A nanobody against a tautomerase family protein from Achromobacter insolitus

The site on this Achromobacter insolitus tautomerase family protein posed a problem of mixed chemistry. A helix presented arginines and glutamines among small nonpolar side chains, while a neighbouring loop and strand offered exposed backbone and an aromatic ring. A binder had to cover the nonpolar surface while supplying partners for the charges and hydrogen-bonding groups it took away from water. All structures and binding outcomes described here were computed, not measured.

Target sequence: MPHIVVHLSGQSDDAINRRVVQAVAGLTQSVLGKQLPVIAITLQHIPHDRWFIGGRPLSELGQNAFHLDISVTDETNTKAEKARYIKGRS

Starting nanobody: QVQLQESGGGLVQAGGSLRLSCTTSGLVNELNEVSWFRQAPGEEREFVGAIILINGRLDYADSVKGRFTISRDNAKNTFYLQMNSLKTEDTAVYYCAALSLSISARDLANDYWGQGTQVTVSS

In silico complex, binder last:
């Protein structure tokens, strides 16, 4: 069962949260072949002044960011399938 | 980047129908999701519905289920919101939005918005 932690920059917003979770679930289903009910997704929100890219905070860059932290059981997906998932999200 | 343009708004009587269009241009291959929102004067913006582009899955707010339908043109650059059985409480500015989750060196998320189109439902 895949467990995905989505790190999102900025303040929690119900509409954005809903849209991001559905997009991530779609990617997971298409790449890893898991059905929607077995995909667990949690959200963590990180303020723009606490998320740095190249040593500069997102608040200074004027950008939003996300990051996926993915865990699947060894019995359901291979290392190759997990690697393809990472490439496919680009 | 992506540009969104809504059209099709107007005045319609309660019980009537209206179809909104959202034309997308630019780097549209990077989009993960297209959604519709609405905002009435003095209210917060409300989610209406969305289509997830990789699998075609549809999601609707409870207030519009069974009355509104999202669809996509075969050209894949235009999205529609078909609104049936309209009620006066559906009066709002309707916005098209799109989400891109780009995996570049910086894992960027982009949320694009159109300018909105007014829908007014009279009794």
């Amino acid at each position: 069962m895949p467990h995905i932690v989505v790190h999102l920059s900025g303040q929690s917003d119900d509409a954005i949260n809903r849209r991001v979770v559905q997009a991530v679930a779609g990617l997971t289903q298409s790449v890893l072949g898991k059905q929607l009910p077995v995909i667990a997704i949690t959200l963590q929100h990180i303020p723009h002044d606490r998320w740095f890219i190249g040593g500069r905070p997102l608040s200074e860059l004027g950008q939003n960011a996300f990051h996926l932290d993915i865990s699947v059981t060894d019995e359901t997906n291979t290392k190759a399938e997990k690697a393809r998932y990472i490439k496919g999200r680009s | 980047q992506v540009q969104l343009q809504e059209s099709g708004g107007g005045l319609v009587q309660a019980g009537g129908s209206l179809r909104l269009s959202c034309t997308t241009s630019g780097l549209v291959n990077e989009l993960n999701e297209v959604s519709w929102f609405r905002q009435a004067p003095g209210e917060e913006r409300e989610f209406v519905g969305a289509i997830i582009l990789i699998n075609g899955r549809l999601d609707y707010a409870d207030s519009v289920k069974g009355r509104f339908t999202i669809s996509r043109d075969n050209a894949k650059n235009t999205f529609y919101l078909q609104m049936n059985s309209l009620k006066t409480e559906d009066t709002a500015v309707y916005y098209c939005a799109a989400l891109s989750l780009s995996i570049s060196a910086r894992d960027l998320a982009n949320d694009y918005w159109g300018q909105g189109t007014q829908v007014t439902v009279s009794s």

Residues are numbered sequentially along each chain, without an antibody numbering scheme. In the starting model, the binder's Glu33, Ser35 and Asp111 made polar contacts with the target's Arg19. The binder's CDR2 lay along the same helix, and its CDR3 reached the target's Asn64 and Phe66. Each mutant was made from the running best, initially this design, and compared with it.

With L99E and D111E, both in CDR3, the binder was predicted to bind far less tightly. Leu99 had rested against the target's Arg19 and Val20, and Asp111 had formed a salt bridge with Arg19. The mutant could not be placed reliably. A carboxylate against valine would be costly to strip of water, though this pair of edits did not separate the causes.

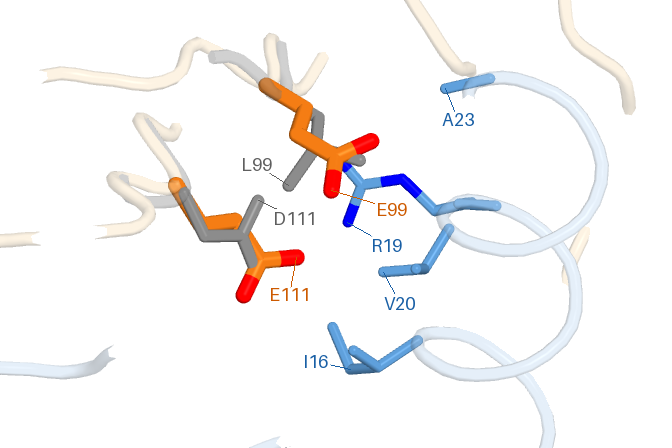
L99E and D111E, laid onto the earlier pose near target Arg19 and Val20, with old side chains gray, new ones orange and target residues blue. The close-ups each come from a single predicted structure, whose polar contacts are dashed; the text goes by what most predictions agree on, which may be fewer bonds.

For E33Y with L101M, the computed call was far worse. Glu33 in CDR1 had paired with the target's Arg19, and Leu101 in CDR3 had leaned on its Phe66. No dependable pose emerged. Tyrosine removed a complementary charge and methionine replaced a branched side chain with a more flexible one, so either could have contributed.

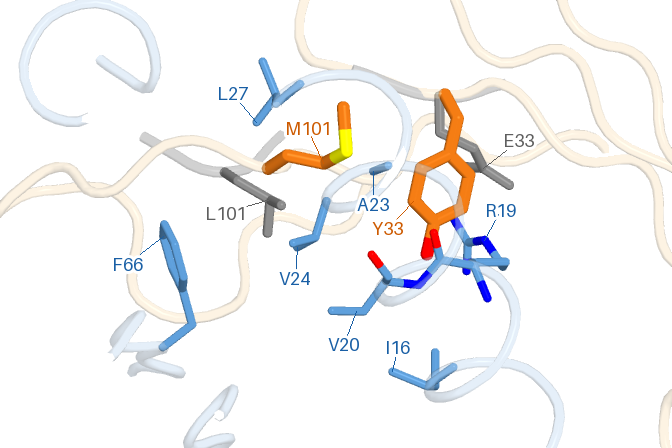
E33Y and L101M, laid onto the earlier pose near target Arg19 and Phe66.

The CDR3 mutant carrying L101Y and S102M was judged much impaired in predicted binding. Leu101 had contacted the target's Phe66, which Ser102 only grazed. Both replacements added bulk and may have crowded the ring, but the mutant's position was too uncertain to show this.

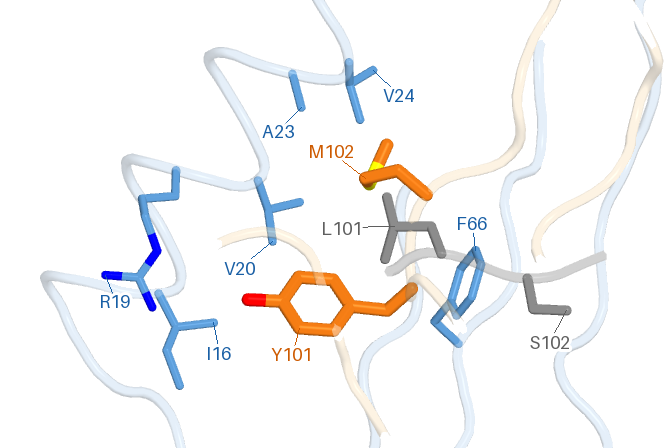
L101Y and S102M beside target Val20, Ala23 and Phe66.

With E33D alone, the binder was expected to bind less tightly. Glu33 had both lain against the target's Arg19 and balanced its charge. Aspartate kept the charge but was shorter by a methylene, and the model found no convincing arrangement. Reach, as well as charge, therefore seemed to matter here.

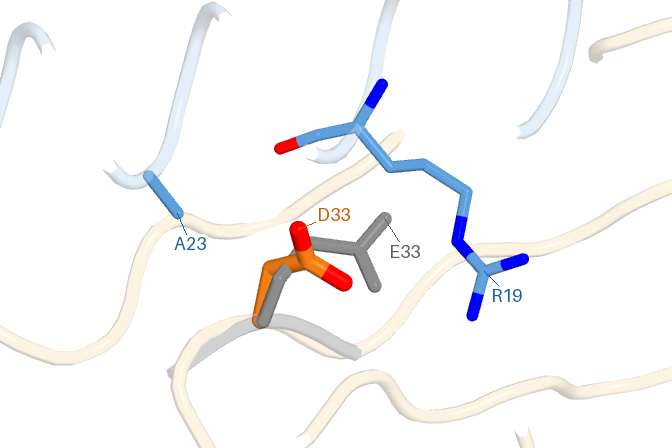
E33D near target Arg19 and Ala23.

For R106P in CDR3, the predicted call was better. Arg106 had lain against the target's Ile53, and proline did the same, so the contacts alone did not explain the gain. A nonpolar ring may have suited isoleucine better than a charged side chain, or it may have stiffened the loop. This mutant became the running best.

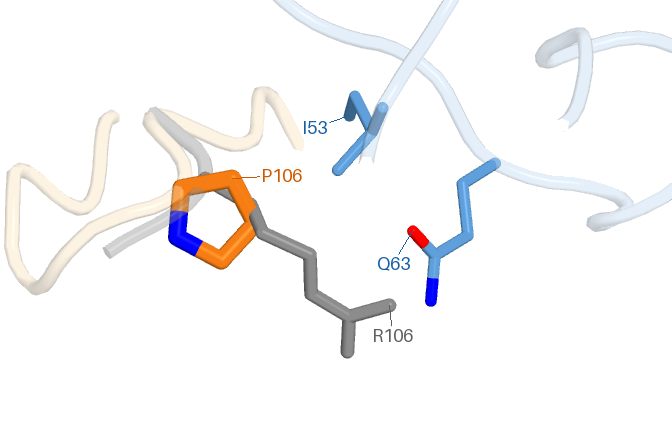
R106P beside target Ile53 and Gln63.

The verdict on R57D with D111R was a large loss of predicted binding. Arg57 in CDR2 had hydrogen-bonded to the target's Gln22 and touched its Leu36, while Asp111 had paired with its Arg19. Both charges were reversed, and no trustworthy pose resulted. Repulsion between the new Arg111 and the target's Arg19 was a plausible, though not isolated, cause.

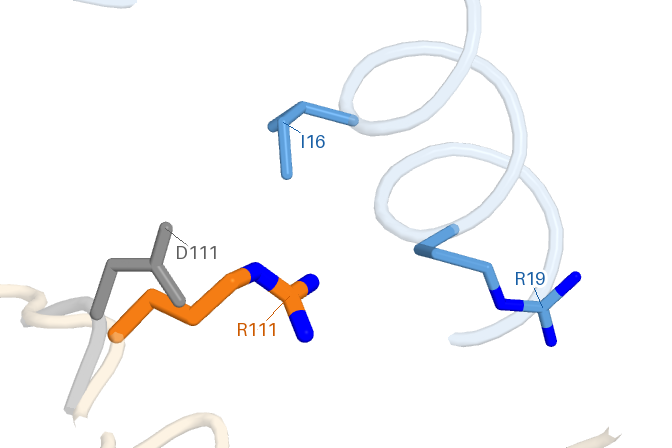
D111R near target Ile16 and Arg19.

With R57K, the binder appeared in the calculation to bind about as tightly. Lysine gave up the hydrogen bond to the target's Gln22 and the contact with its Leu36, merely brushing Gln22. Those interactions evidently contributed little, at least while the positive charge remained. The running best kept arginine.

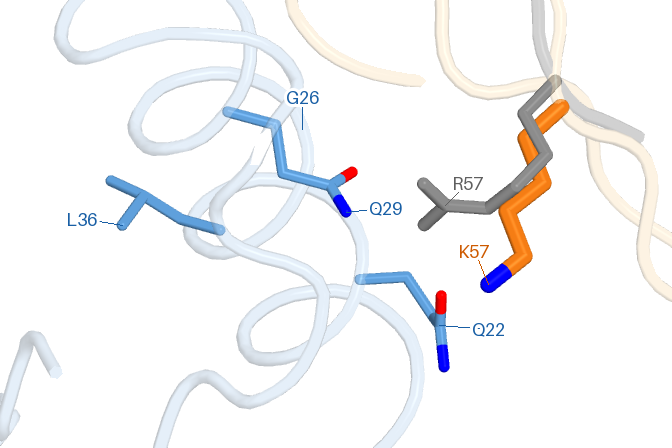
R57K near target Gln22, Gln29 and Leu36.

For I54P with L99K, the computed call was far worse. Ile54 in CDR2 had covered the target's Gly26, Leu27 and Ser30, and Leu99 its Arg19 and Val20. The mutant had no well-defined placement. Proline could have distorted CDR2, and lysine would have brought positive charge to a nonpolar contact beside an arginine.

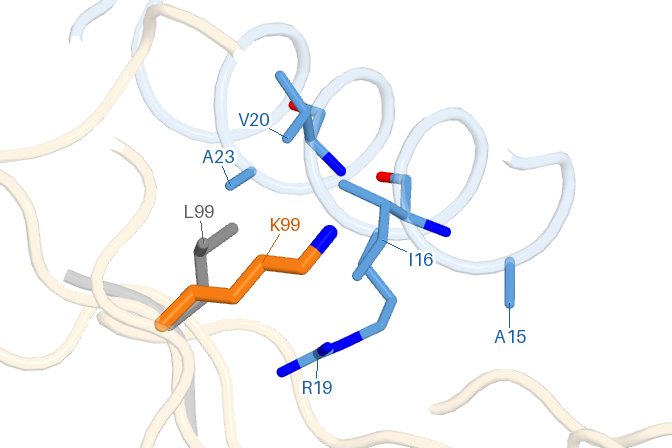
L99K, laid onto the earlier pose near target Arg19 and Val20.

The I54W mutant was judged greatly impaired in predicted binding. Isoleucine had fitted against the target helix at Gly26, where the lack of a side chain lets a partner approach closely. Tryptophan yielded no credible pose, suggesting that an indole was too large for this close approach.

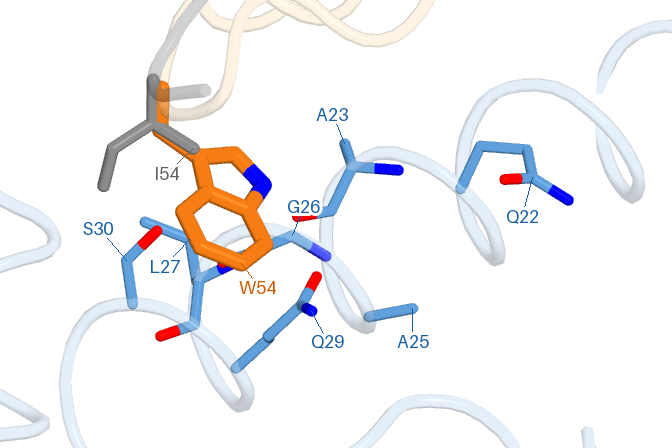
I54W, laid onto the earlier pose near target Gly26, Leu27 and Ser30.

With I52V in CDR2 and A109W in CDR3, the binder was predicted to bind far more tightly. Valine kept the contact with the target's Gln22 but lost that with Ala23. Ala109 had touched the target's Asn64 and Phe66 and bonded to Asn64 backbone to backbone. Tryptophan retained these interactions, spread onto Leu8, Ile16 and Ala65, and added hydrogen bonds to Ser9, Asn64 and the backbone of Ala65.

Elsewhere, the binder's Asp59 gained a hydrogen bond to the target's Gln22, Leu108 reached Ala65, and Asp111 reached Ile16. A broad ring bearing a hydrogen-bond donor seemed well matched to the partly polar surface around position 109, although neither edit was tested alone. Both were carried forward in the new running best.

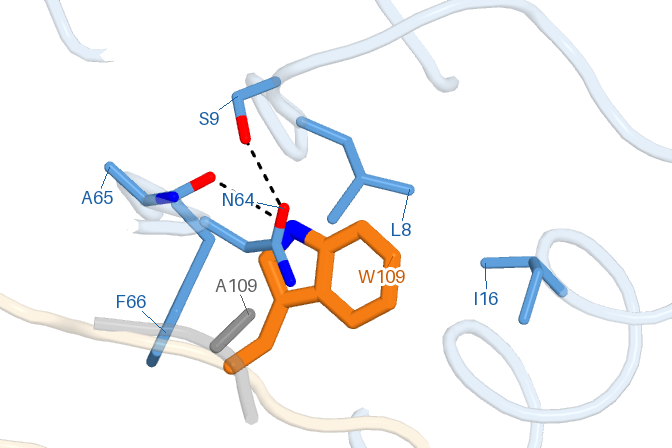
A109W among target Leu8, Ser9, Ile16, Asn64, Ala65 and Phe66.

For L99I with I103N, both in CDR3, the predicted call was no real difference. Ile99 preserved leucine's contacts with the target's Arg19 and Val20. Asn103 left the target's Phe66 and Lys87 for its chain end, touching Arg89 and hydrogen-bonding to Ser90 and the backbone of Gly88. The binder's Asp111 lost touch with the target's Ile16. Polar contacts may have offset the lost packing, and neither edit was kept.

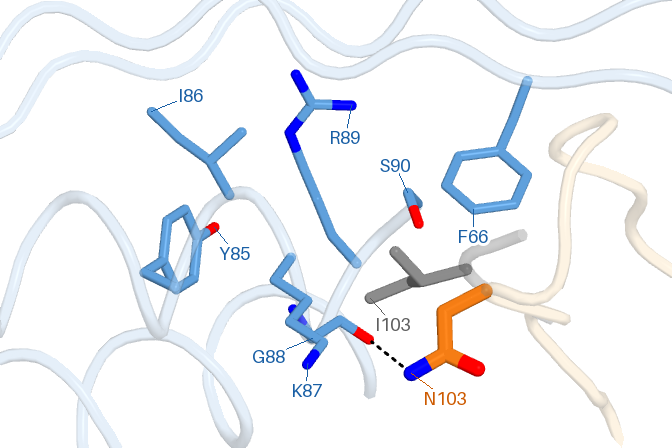
I103N near target Phe66 and the stretch from Lys87 to Ser90.

The mutant carrying I54V and I103V was judged roughly equivalent in predicted binding. Val54 still met the target's Gly26 and Ser30 but no longer Leu27, while Val103 exchanged Phe66 and Lys87 for Gly88. Both positions apparently tolerated a smaller branched side chain, and the running best was unchanged.

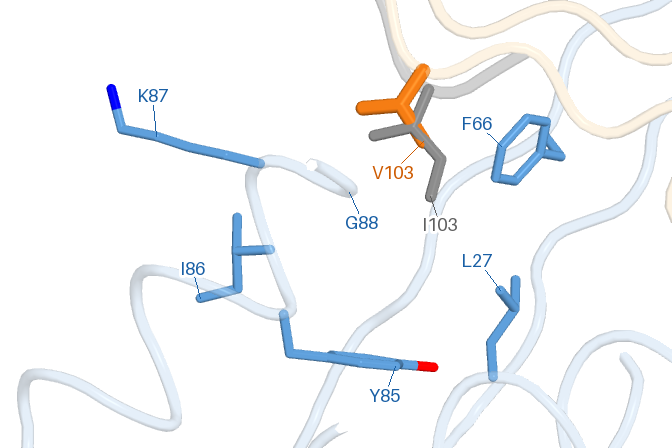
I103V near target Phe66, Lys87 and Gly88.

With A97Y in CDR3, the binder was expected to bind less tightly. Alanine had scarcely reached the target's Arg19, whereas tyrosine pressed against both Arg19 and Ile16. However, the binder's Ser35 lost its hydrogen bond to Arg19, Asp59 lost its salt bridge to Arg18, and Phe47 shifted from Arg18 to Arg19. The ring seemed to win new contact by disturbing the arrangement around the target's arginines.

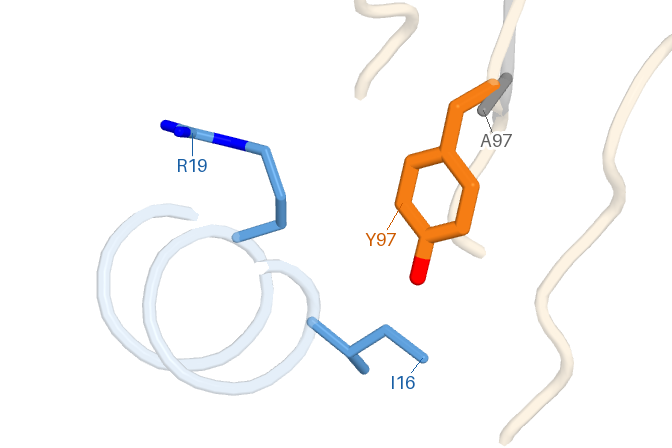
A97Y beside target Ile16 and Arg19.

For V28T with L108G, the computed call was far worse. Position 28 in CDR1 had no persistent contact with the target before or after. Leu108 in CDR3 had lain on the target's Gln63 and Ala65, but glycine only skimmed Asn64, Ala65 and Phe66. The neighbouring Trp109 also lost its backbone-to-backbone bond with the target's Asn64.

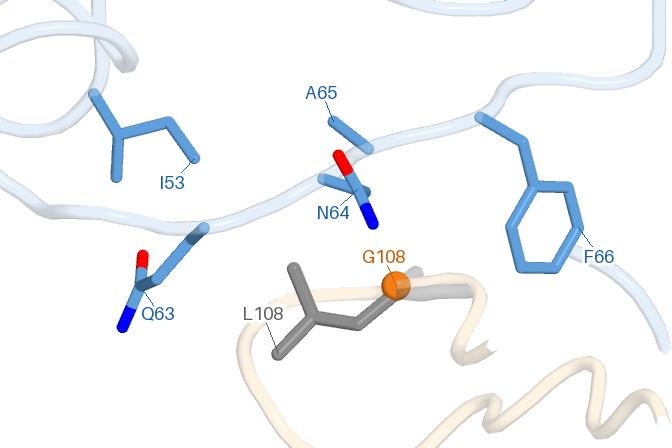
L108G near target Gln63, Asn64 and Ala65.

The verdict on L108G alone was likewise a large loss of predicted binding. The same packing disappeared, as did the backbone bond between Trp109 and the target's Asn64, so this edit sufficed without V28T. Leucine probably both covered target surface and steadied a stretch of CDR3 that glycine left too flexible.

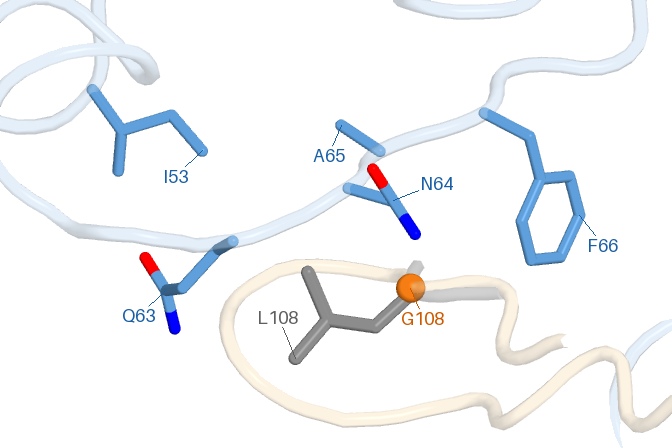
L108G beside the target stretch from Gln63 to Phe66.

With E33G and D111E, the binder was predicted to bind far less tightly. Glu33 and Asp111 had each formed a salt bridge with the target's Arg19, and Asp111 had also touched its Ile16. The mutant could not be positioned with confidence. Glycine removed a carboxylate outright, the more drastic change, while glutamate only lengthened one.

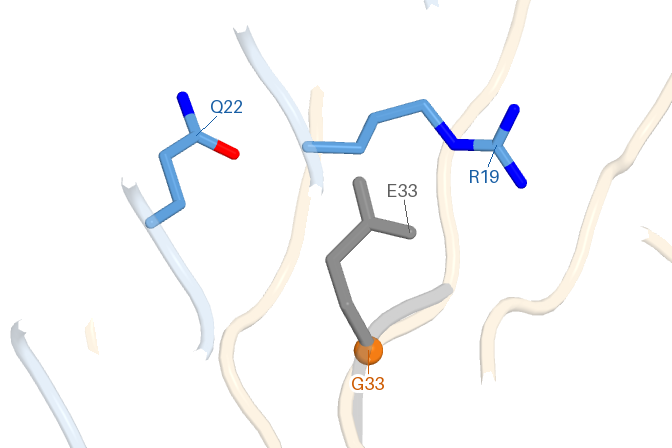
E33G, laid onto the earlier pose near target Arg19 and Gln22.

For L99Y, the predicted call was far worse. Leucine had fitted against the target's Arg19 and Val20, and tyrosine left no reliable pose. Given that isoleucine had been tolerated, while glutamate and lysine had appeared in much weaker mutants, the position seemed to require a compact aliphatic side chain.

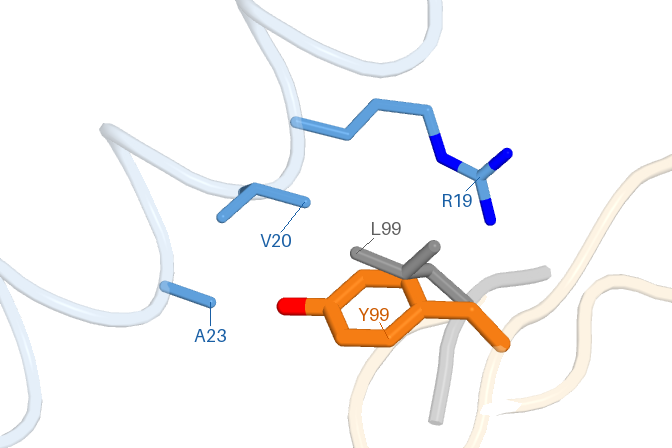
L99Y near target Arg19, Val20 and Ala23.

The mutant carrying D59S and D111E was judged about equivalent in predicted binding. Ser59 in CDR2 lost aspartate's salt bridge to the target's Arg18 and its hydrogen bond to Gln22, and the binder's Phe47 also left Arg18. Glu111 kept the contacts with the target's Ile16 and Arg19. The Arg18 bridge thus looked dispensable, and the tolerance of D111E here suggested that L99E and E33G had driven the earlier losses. Neither edit was retained.

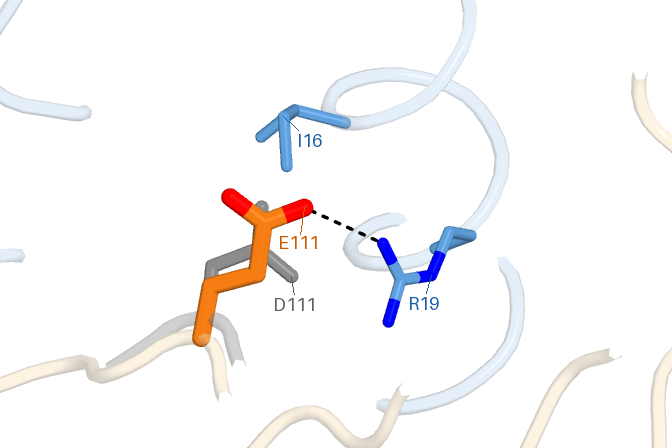
D111E beside target Ile16 and Arg19.

With W109F and D111K, the binder was expected to bind far less tightly. Phe109 kept much of tryptophan's packing and the backbone-to-backbone bond with the target's Asn64, but lost Ile16 and the other hydrogen bonds to Ser9, Asn64 and Ala65. Lys111 still touched the target's Ile16 but could not form the salt bridge to Arg19. Either loss could have mattered, and their shares were not separated.

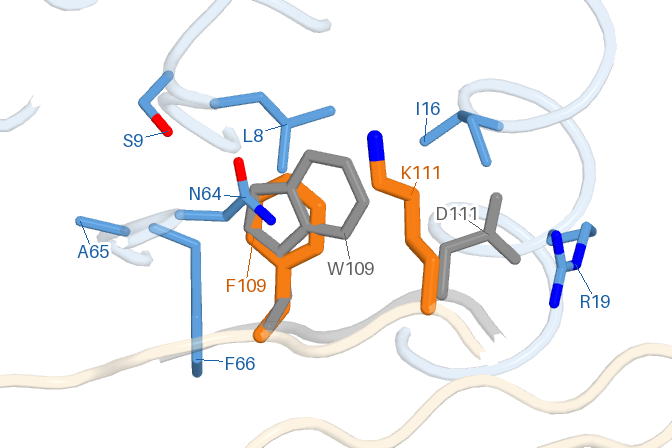
W109F and D111K near target Ser9, Ile16, Arg19 and Asn64.

The best design overall carried I52V, R106P and A109W. It was predicted to bind far better than the starting nanobody, with moderate confidence in the modelled interface.

Final nanobody: QVQLQESGGGLVQAGGSLRLSCTTSGLVNELNEVSWFRQAPGEEREFVGAIVLINGRLDYADSVKGRFTISRDNAKNTFYLQMNSLKTEDTAVYYCAALSLSISAPDLWNDYWGQGTQVTVSS

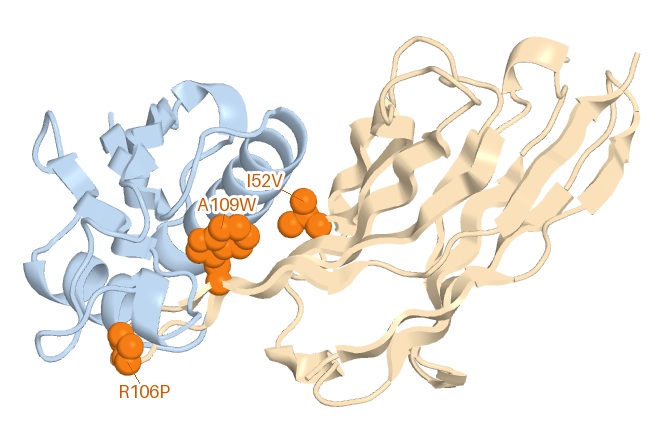
The final complex, with the target pale blue, the binder pale orange and the side chains that differ from the start as orange spheres.

The predictions favored a binder that surrounded the target's Arg19, with a full-length glutamate at position 33, an acid of either length at 111, a hydrogen bond from Ser35, and leucine or isoleucine at 99. They also favored a CDR3 held against the target's Asn64 to Phe66 stretch, with leucine at 108 and tryptophan at 109, the latter extending to Leu8, Ser9 and Ile16. Proline suited position 106, opposite the target's Ile53, and a small branched side chain suited 54. Leucine remained the choice at 101, although its replacements were tested only alongside other edits.

Binder positions 57, 59 and 103 appeared more forgiving. The predictions disfavored large aromatic rings at 54, 97 and 99, glycine at 108, and shortening Glu33. Every mutant that removed an acid paired with the target's Arg19, or placed a charge at 99, was also predicted to bind far less well.